# Designing a minibinder for elongation factor 1-beta

A phenylalanine in a loop is the landmark of this site on elongation factor 1-beta from Euryarchaeota. Nearby lie beta strands and a second loop bearing a glutamate. The binder is a helical protein of 93 residues.

Target sequence: MGEVVATLKIMPESPDVDLEALKAAIQAAMPAEAEFHKIEEEPIAFGLVALNLIFIIEDGEGGTESTEEAMAKLADVASVEITDTRRLM

Starting binder: SREERAERRDSRELLRLLEEYAREYPDSKEAKAAQFRVAQFLAASPGNRRLYDRIMAALEKAPPSETLRRIVEAVRRVARHRERLAEERRRRQ

Backbone model:
């Protein structure tokens, strides 16, 4: 009964990044211990559209770090940051 | 808190300066890159050091102007506010 829903805010490298291609790359890079749920776009300003990755992990399995590392390695990603975690019951 | 209010005030000023700079250099690739990086910084949670370093690098390449100088100063003020807020939060743990 130990599932956690997490949100990772992913900042694209430039305003020219193909967001649909980046979403596909994100989904493909999901580590085995993380379950992809969805990606929501967040328009901000000056051509910045953040991608909010929502995913599920098992509580006590090392948290969100492997997902953060996987997404940070993508070429079109400038930064990643966990913005929310919630335990499921 | 006073530090939270100061951070919000300086962030609003930074956004205003970015809008002014965008009008000053509407077609400069370097200015657009700097604007993009500062927007990422403002949208991130406090303490994201990698974004700060990238912002400063982009600002070094951007066309110089009085507005840019004020942007650099405002970024530094916002970063200091955020460091203080992160430290304050740790002491309350």
């Amino acid at each position: 009964m130990g599932e956690v829903v997490a949100t990772l805010k992913i900042m694209p490298e430039s305003p020219d990044v193909d967001l649909e291609a980046l979403k596909a790359a994100i989904q493909a890079a999901m580590p085995a211990e993380a379950e992809f749920h969805k990606i929501e776009e967040e328009p901000i300003a000056f051509g910045l559209v953040a991608l909010n990755l929502i995913f599920i992990i098992e509580d006590g399995e090392g948290g969100t770090e492997s997902t953060e590392e996987a997404m940070a390695k993508l070429a079109d990603v400038a930064s990643v940051e966990i913005t929310d975690t919630r335990r499921l019951m | 808190s006073r530090e939270e209010r100061a951070e919000r005030r300086d962030s609003r000023e930074l956004l205003r300066l970015l809008e002014e700079y965008a009008r000053e250099y509407p077609d400069s690739k370097e200015a657009k890159a700097a604007q993009f990086r500062v927007a990422q910084f403002l949208a991130a949670s406090p303490g994201n050091r990698r974004l700060y370093d990238r912002i400063m690098a982009a600002l070094e390449k951007a066309p110089p102007s009085e507005t840019l100088r004020r942007i650099v100063e405002a970024v530094r003020r916002v970063a200091r506010h955020r460091e203080r807020l992160a430290e304050e939060r740790r002491r309350r743990q």

All structures here are computed rather than measured, as is every verdict on whether a change strengthens, weakens or maintains binding. Each step alters the current lead, the best design so far, and is compared with it. Residues belong to the binder unless assigned to the target.

## Step 1: A39G

A39 in helix 2 rests against target F46. What happens when it becomes glycine?

Prediction: The change is predicted to be harmful and is dropped. No reliable bound arrangement emerges. Glycine removes the contacting methyl group and may also loosen the helix.

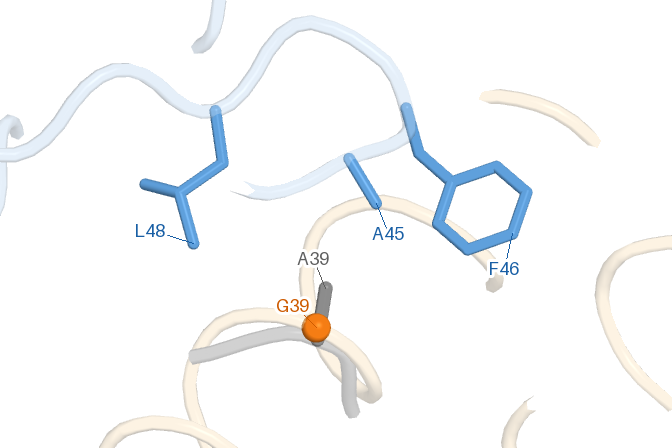
A39G near target A45, F46 and L48, with the old side chain gray, the new one orange and target residues blue. Here and below, any dashes link polar atoms that lie close in one sampled model; only those that persist from model to model count as bonds in the text.

## Step 2: L51Q

L51 in helix 3 only grazes target S79. How does a polar glutamine fare?

Prediction: It is predicted to be harmless but is not adopted. Glutamine grazes the same serine, suggesting that little depends on this contact.

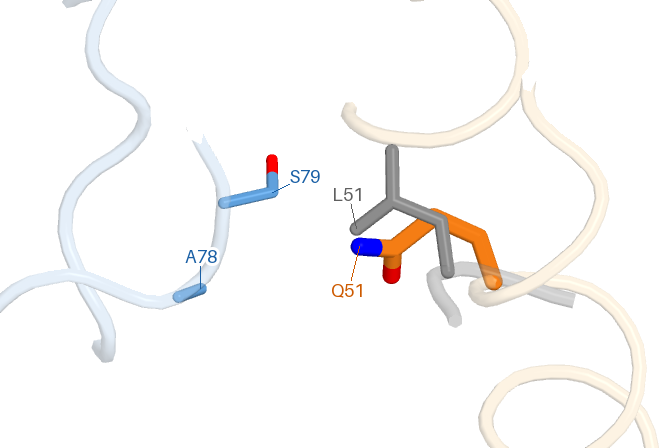
L51Q beside target A78 and S79.

## Step 3: A39Y

What if A39, which touches target F46, grows into tyrosine?

Prediction: This is predicted to be very harmful, so alanine stays. The binder has no dependable placement, probably because the ring cannot fit where a methyl group sat.

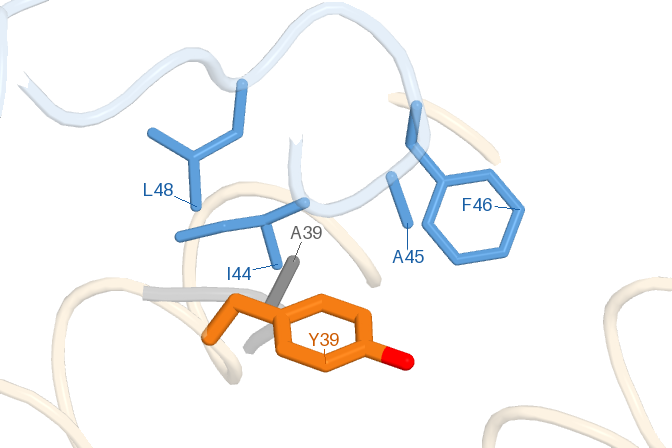
A39Y with target I44, A45, F46 and L48.

## Step 4: Q35E

Q35 in helix 2 lies against target F46. Does the negative charge of glutamate matter here?

Prediction: The swap is predicted to be harmless, and the current lead stands. Glutamate keeps the contact, plausibly because its shape resembles glutamine's.

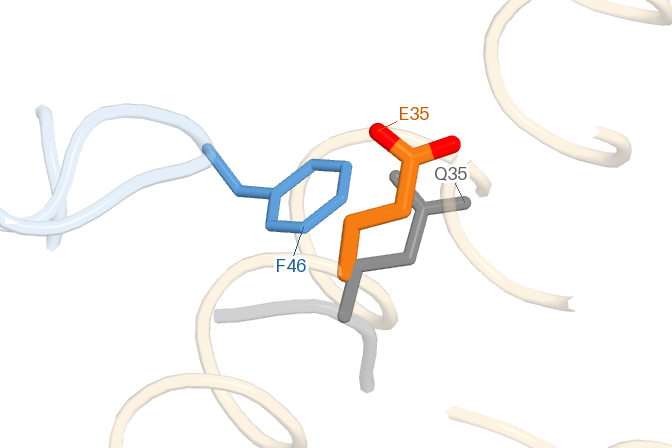
Q35E next to target F46.

## Step 5: Q35T and P46K

Q35 contacts target F46, while the binder's loop residue P46 has no consistent target partner. What do threonine and lysine do in their places?

Prediction: Together they are predicted to be helpful, and both enter the current lead. T35 maintains the ring contact, and K46 brushes target E81. Opposite charges or a more flexible loop may contribute, but this step cannot separate the two changes.

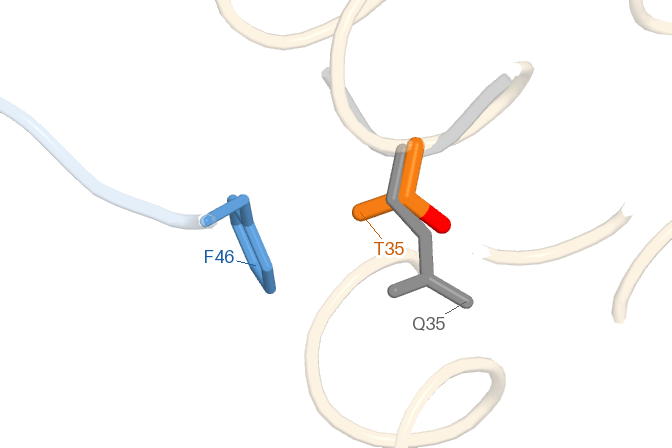
Q35T next to target F46.

## Step 6: T35K and K46H

T35 meets target F46, and K46 brushes target E81. What follows when they become lysine and histidine?

Prediction: The pair is predicted to be very harmful and is discarded. K35 still meets the ring, and H46 hydrogen-bonds to target E81, including through the backbone. These contacts do not explain the setback.

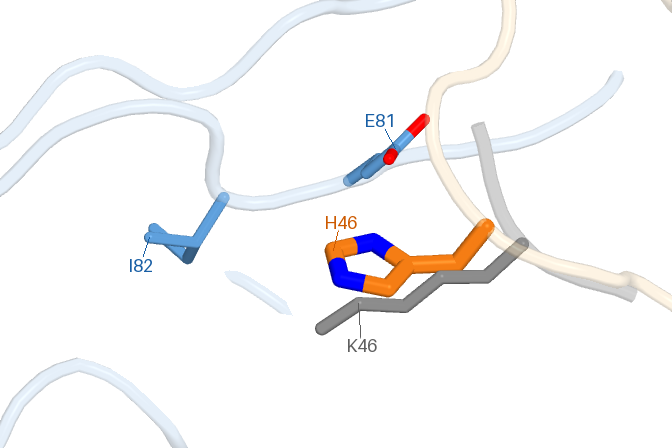
K46H beside target E81 and I82.

## Step 7: F36R

F36 in helix 2 spans two target loops, touching target E13, S14, P15, G47 and L48. What does arginine do here?

Prediction: Arginine is predicted to be very harmful, and F36 remains. No convincing complex results. A flexible, charged side chain is probably a poor substitute for a flat, nonpolar ring.

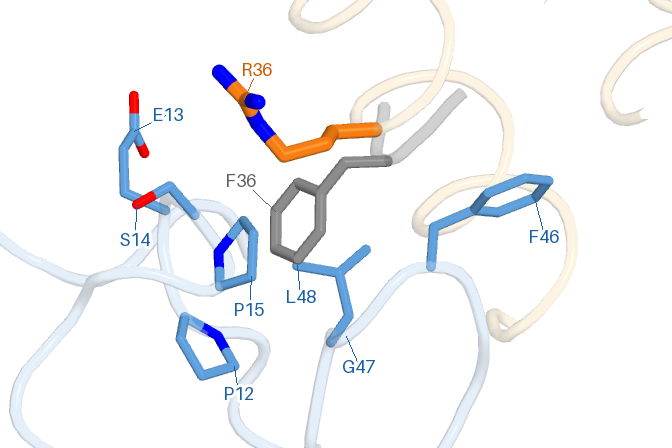
F36R among target P12 to P15 and F46 to L48.

## Step 8: R50S and E83L

Neither R50 in helix 3 nor E83 in helix 4 consistently reaches the target. What comes of serine and leucine there?

Prediction: The combination is predicted to be harmless but is not kept. R54 gains a hydrogen bond to the backbone of target A78. Neither new residue engages the target, which may explain the unchanged outcome.

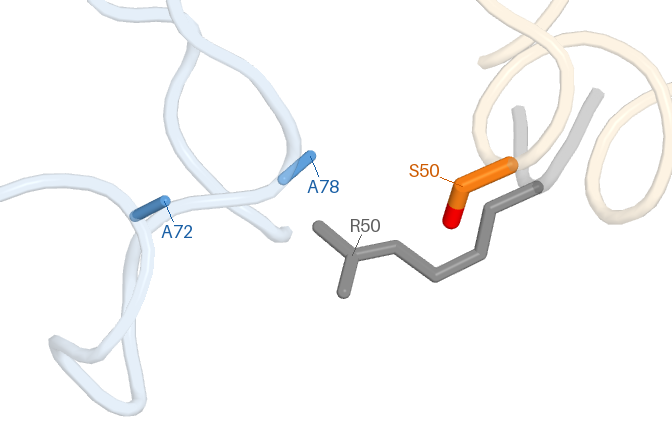
R50S with target A72 and A78.

## Step 9: L18A

L18 in helix 1 leans on target F46. What is the effect of shortening it to alanine?

Prediction: Shortening is predicted to be helpful, and A18 is carried forward. It still touches target F46, now joined by E19, while A39 gains contacts with target A45 and L48. The smaller side chain may let the target loop settle closer.

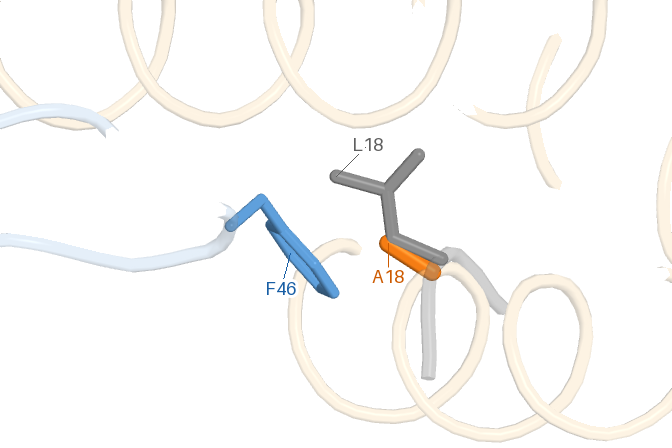
L18A next to target F46.

## Step 10: T35Y

T35 sits against target F46. How does an aromatic tyrosine compare?

Prediction: Tyrosine is predicted to be harmful and is set aside. It touches the same ring, but F36 loses contact with target G47, suggesting that the bulk disturbs neighboring packing.

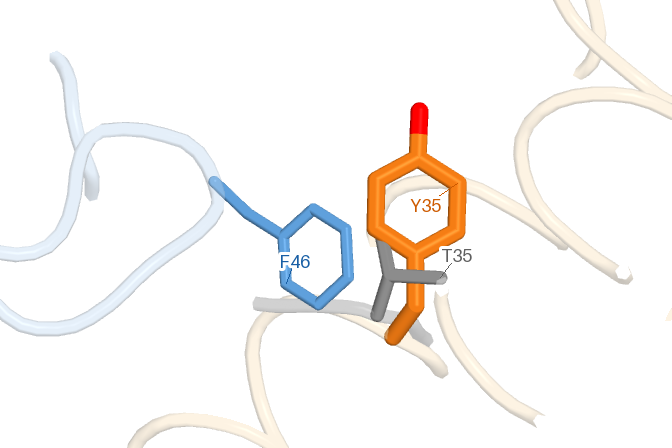
T35Y next to target F46.

## Step 11: A43Y

A43 in helix 2 contacts target M11 and I44 and makes a backbone hydrogen bond to target K9. What if it becomes tyrosine?

Prediction: The change is predicted to be very harmful, so A43 stays. Of those partners, tyrosine retains only target I44. Its ring probably holds the helix end away from the target strands.

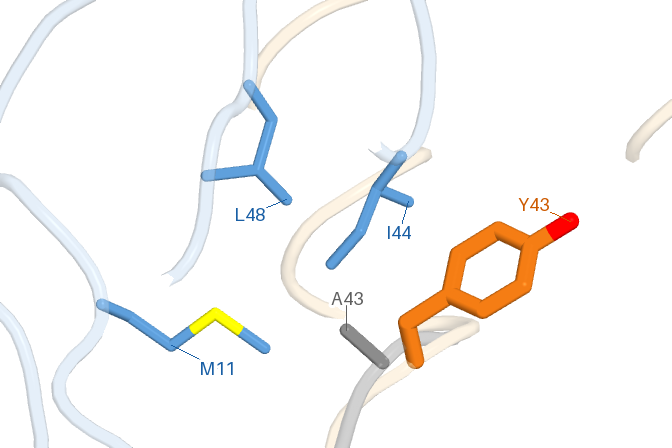
A43Y with target M11, I44 and L48.

## Step 12: L15I

L15 in helix 1 also touches target F46. Does its isomer, isoleucine, make a difference?

Prediction: Isoleucine is predicted to be harmful and is dropped. It makes no lasting target contact. Branching closer to the backbone may leave it unable to reach the ring.

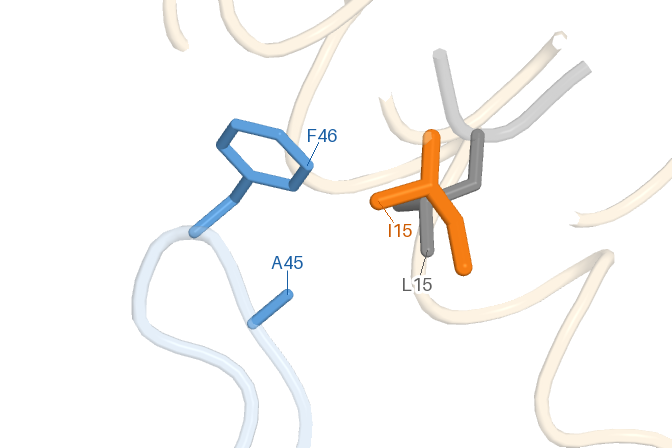
L15I near target A45 and F46.

## Step 13: A44S

Loop residue A44 lightly touches target M11 and E81. What does serine's hydroxyl do?

Prediction: It is predicted to be harmless, leaving the current lead in place. S44 hydrogen-bonds to target E81, perhaps gaining only enough to offset lost bonds to water.

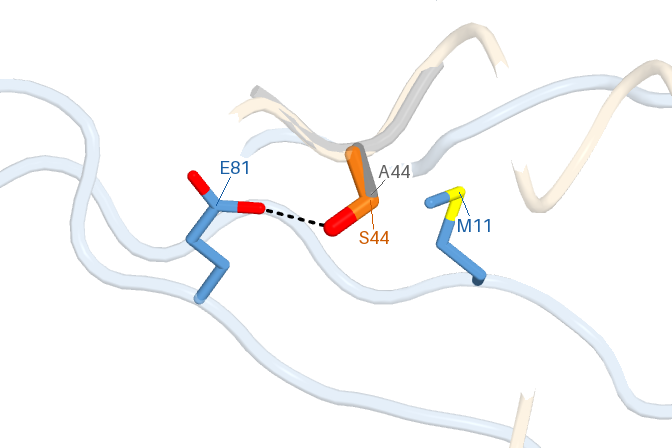
A44S beside target M11 and E81.

## Step 14: F36G and N48Q

F36 bridges the two target loops, and loop residue N48 skims target S79. How do glycine and glutamine fare instead?

Prediction: Jointly they are predicted to be very harmful, and neither is kept. The binder's placement becomes uncertain. Losing the ring is a plausible cause, given step 7, though neither change is tested alone.

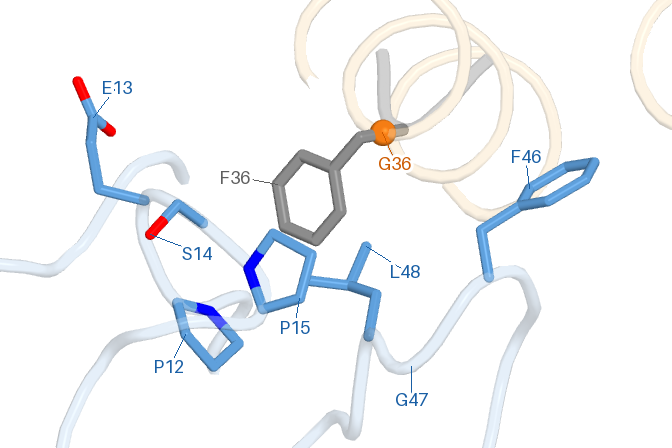
F36G among target P12 to P15 and F46 to L48.

## Step 15: L15E and K46R

L15 contacts target F46, and K46 brushes target E81. What happens with glutamate and arginine?

Prediction: This pair is predicted to be harmful and is left behind. R46 still brushes target E81, but E15 and E19 lack contact with target F46, although A22 gains it. The loss at position 15 echoes step 12, but arginine may share responsibility.

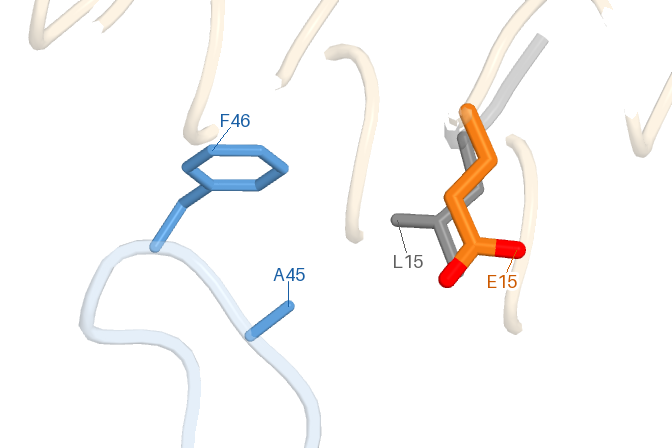
L15E near target A45 and F46.

## Step 16: I55A

I55 in helix 3 has no regular contact with the target. Does trimming it to alanine matter?

Prediction: The trim is predicted to be helpful and joins the current lead. A55 also stays off the target, yet K46 now nestles against target E81, makes a backbone hydrogen bond to it and bonds to the backbone of target I82. The effect seems indirect, perhaps through repacking that shifts the binder's loop.

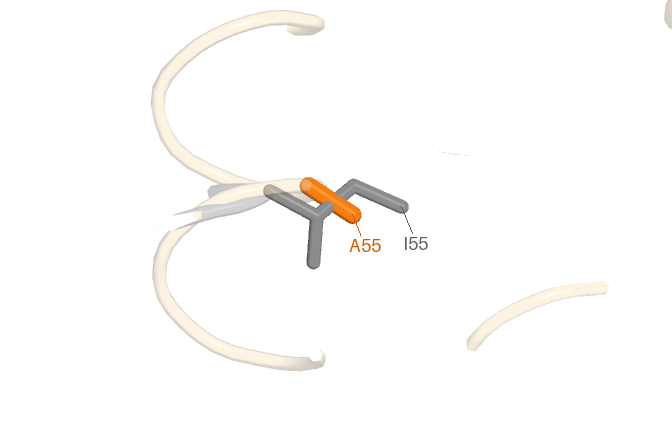
I55A, with no target residue close enough to draw.

## Step 17: T35Q

T35 rests on target F46. What if the original glutamine returns?

Prediction: The reversal is predicted to be harmless, though T35 is retained. Q35 touches the ring while L15 and E19 lose it. This hints that P46K drove the gain in step 5, although the binder has since changed elsewhere.

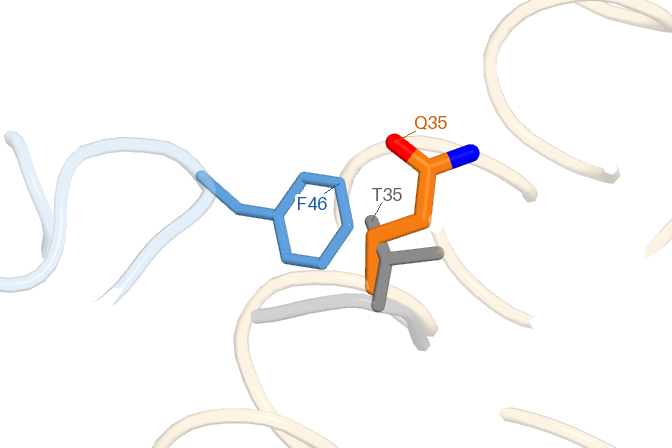
T35Q next to target F46.

## Step 18: A39I

A39 now lies against target A45 and L48. How does the larger, nonpolar isoleucine fare?

Prediction: It is predicted to be very harmful and is rejected. I39 touches target F46 and L48, but L15 and A18 lose target F46, and F36 loses target G47. The extra bulk probably wedges the surfaces apart.

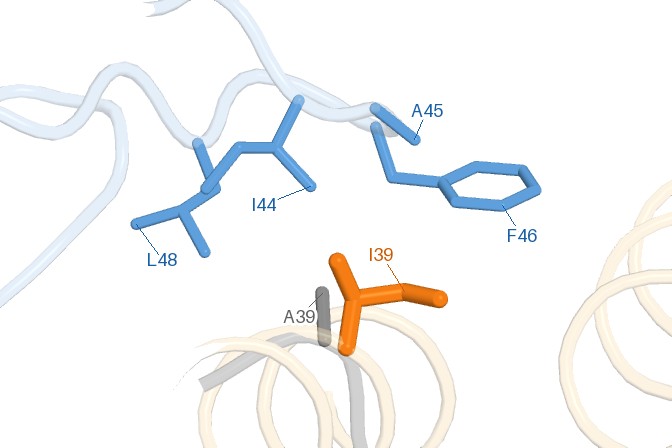
A39I with target I44, A45, F46 and L48.

## Step 19: F36S

F36 still covers target E13, S14, P15, G47 and L48. What does a small, polar serine do there?

Prediction: Serine is predicted to be very harmful, so F36 stays. S36 only skims target S14, P15 and L48. Q40 gains contacts with target M11 and E13, A39 trades target L48 for target F46, and K46 loses its hold on target E81. Serine seems too small to fill the ring's space.

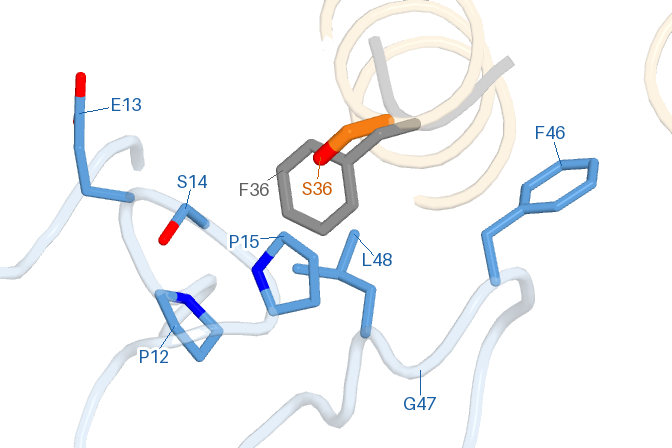
F36S among target P12 to P15 and F46 to L48.

## Which design comes out best?

The lead from step 16 carries L18A, Q35T, P46K and I55A, and is predicted to be far better than the start, with a confidently modelled interface.

Final binder: SREERAERRDSRELLRLAEEYAREYPDSKEAKAATFRVAQFLAASKGNRRLYDRAMAALEKAPPSETLRRIVEAVRRVARHRERLAEERRRRQ

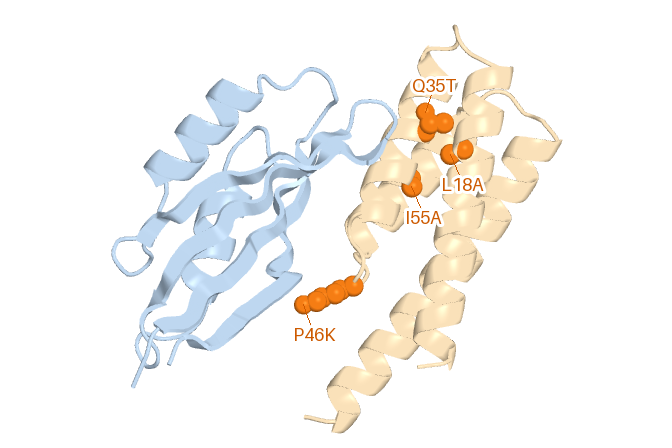
The final complex, with the target pale blue, the binder pale orange and side chains that differ from the start as orange spheres.

## What does this target want from a binder?

The predictions favor a snug cradle for target F46, formed by L15, A18, E19, A22 and T35. Leucine suits position 15, alanine outdoes leucine at 18, and position 35 accepts threonine, glutamine or glutamate more readily than tyrosine. They also favor phenylalanine at 36 to span both target loops, and alanines at 39 and 43, where helix 2 lies close to the target.

Polar contacts complete the modelled interface. R37 and R54 form salt bridges with target E13, Q40 bonds to the backbone of target P12, and S45 and K46 hold target E81. Of these positions, only 46 is varied. Away from the interface, alanine is favored over isoleucine at 55.

The predictions argue against removing the ring at 36, putting glycine at 39, adding bulk at 39 or 43, and assuming that an extra hydrogen bond makes a better design.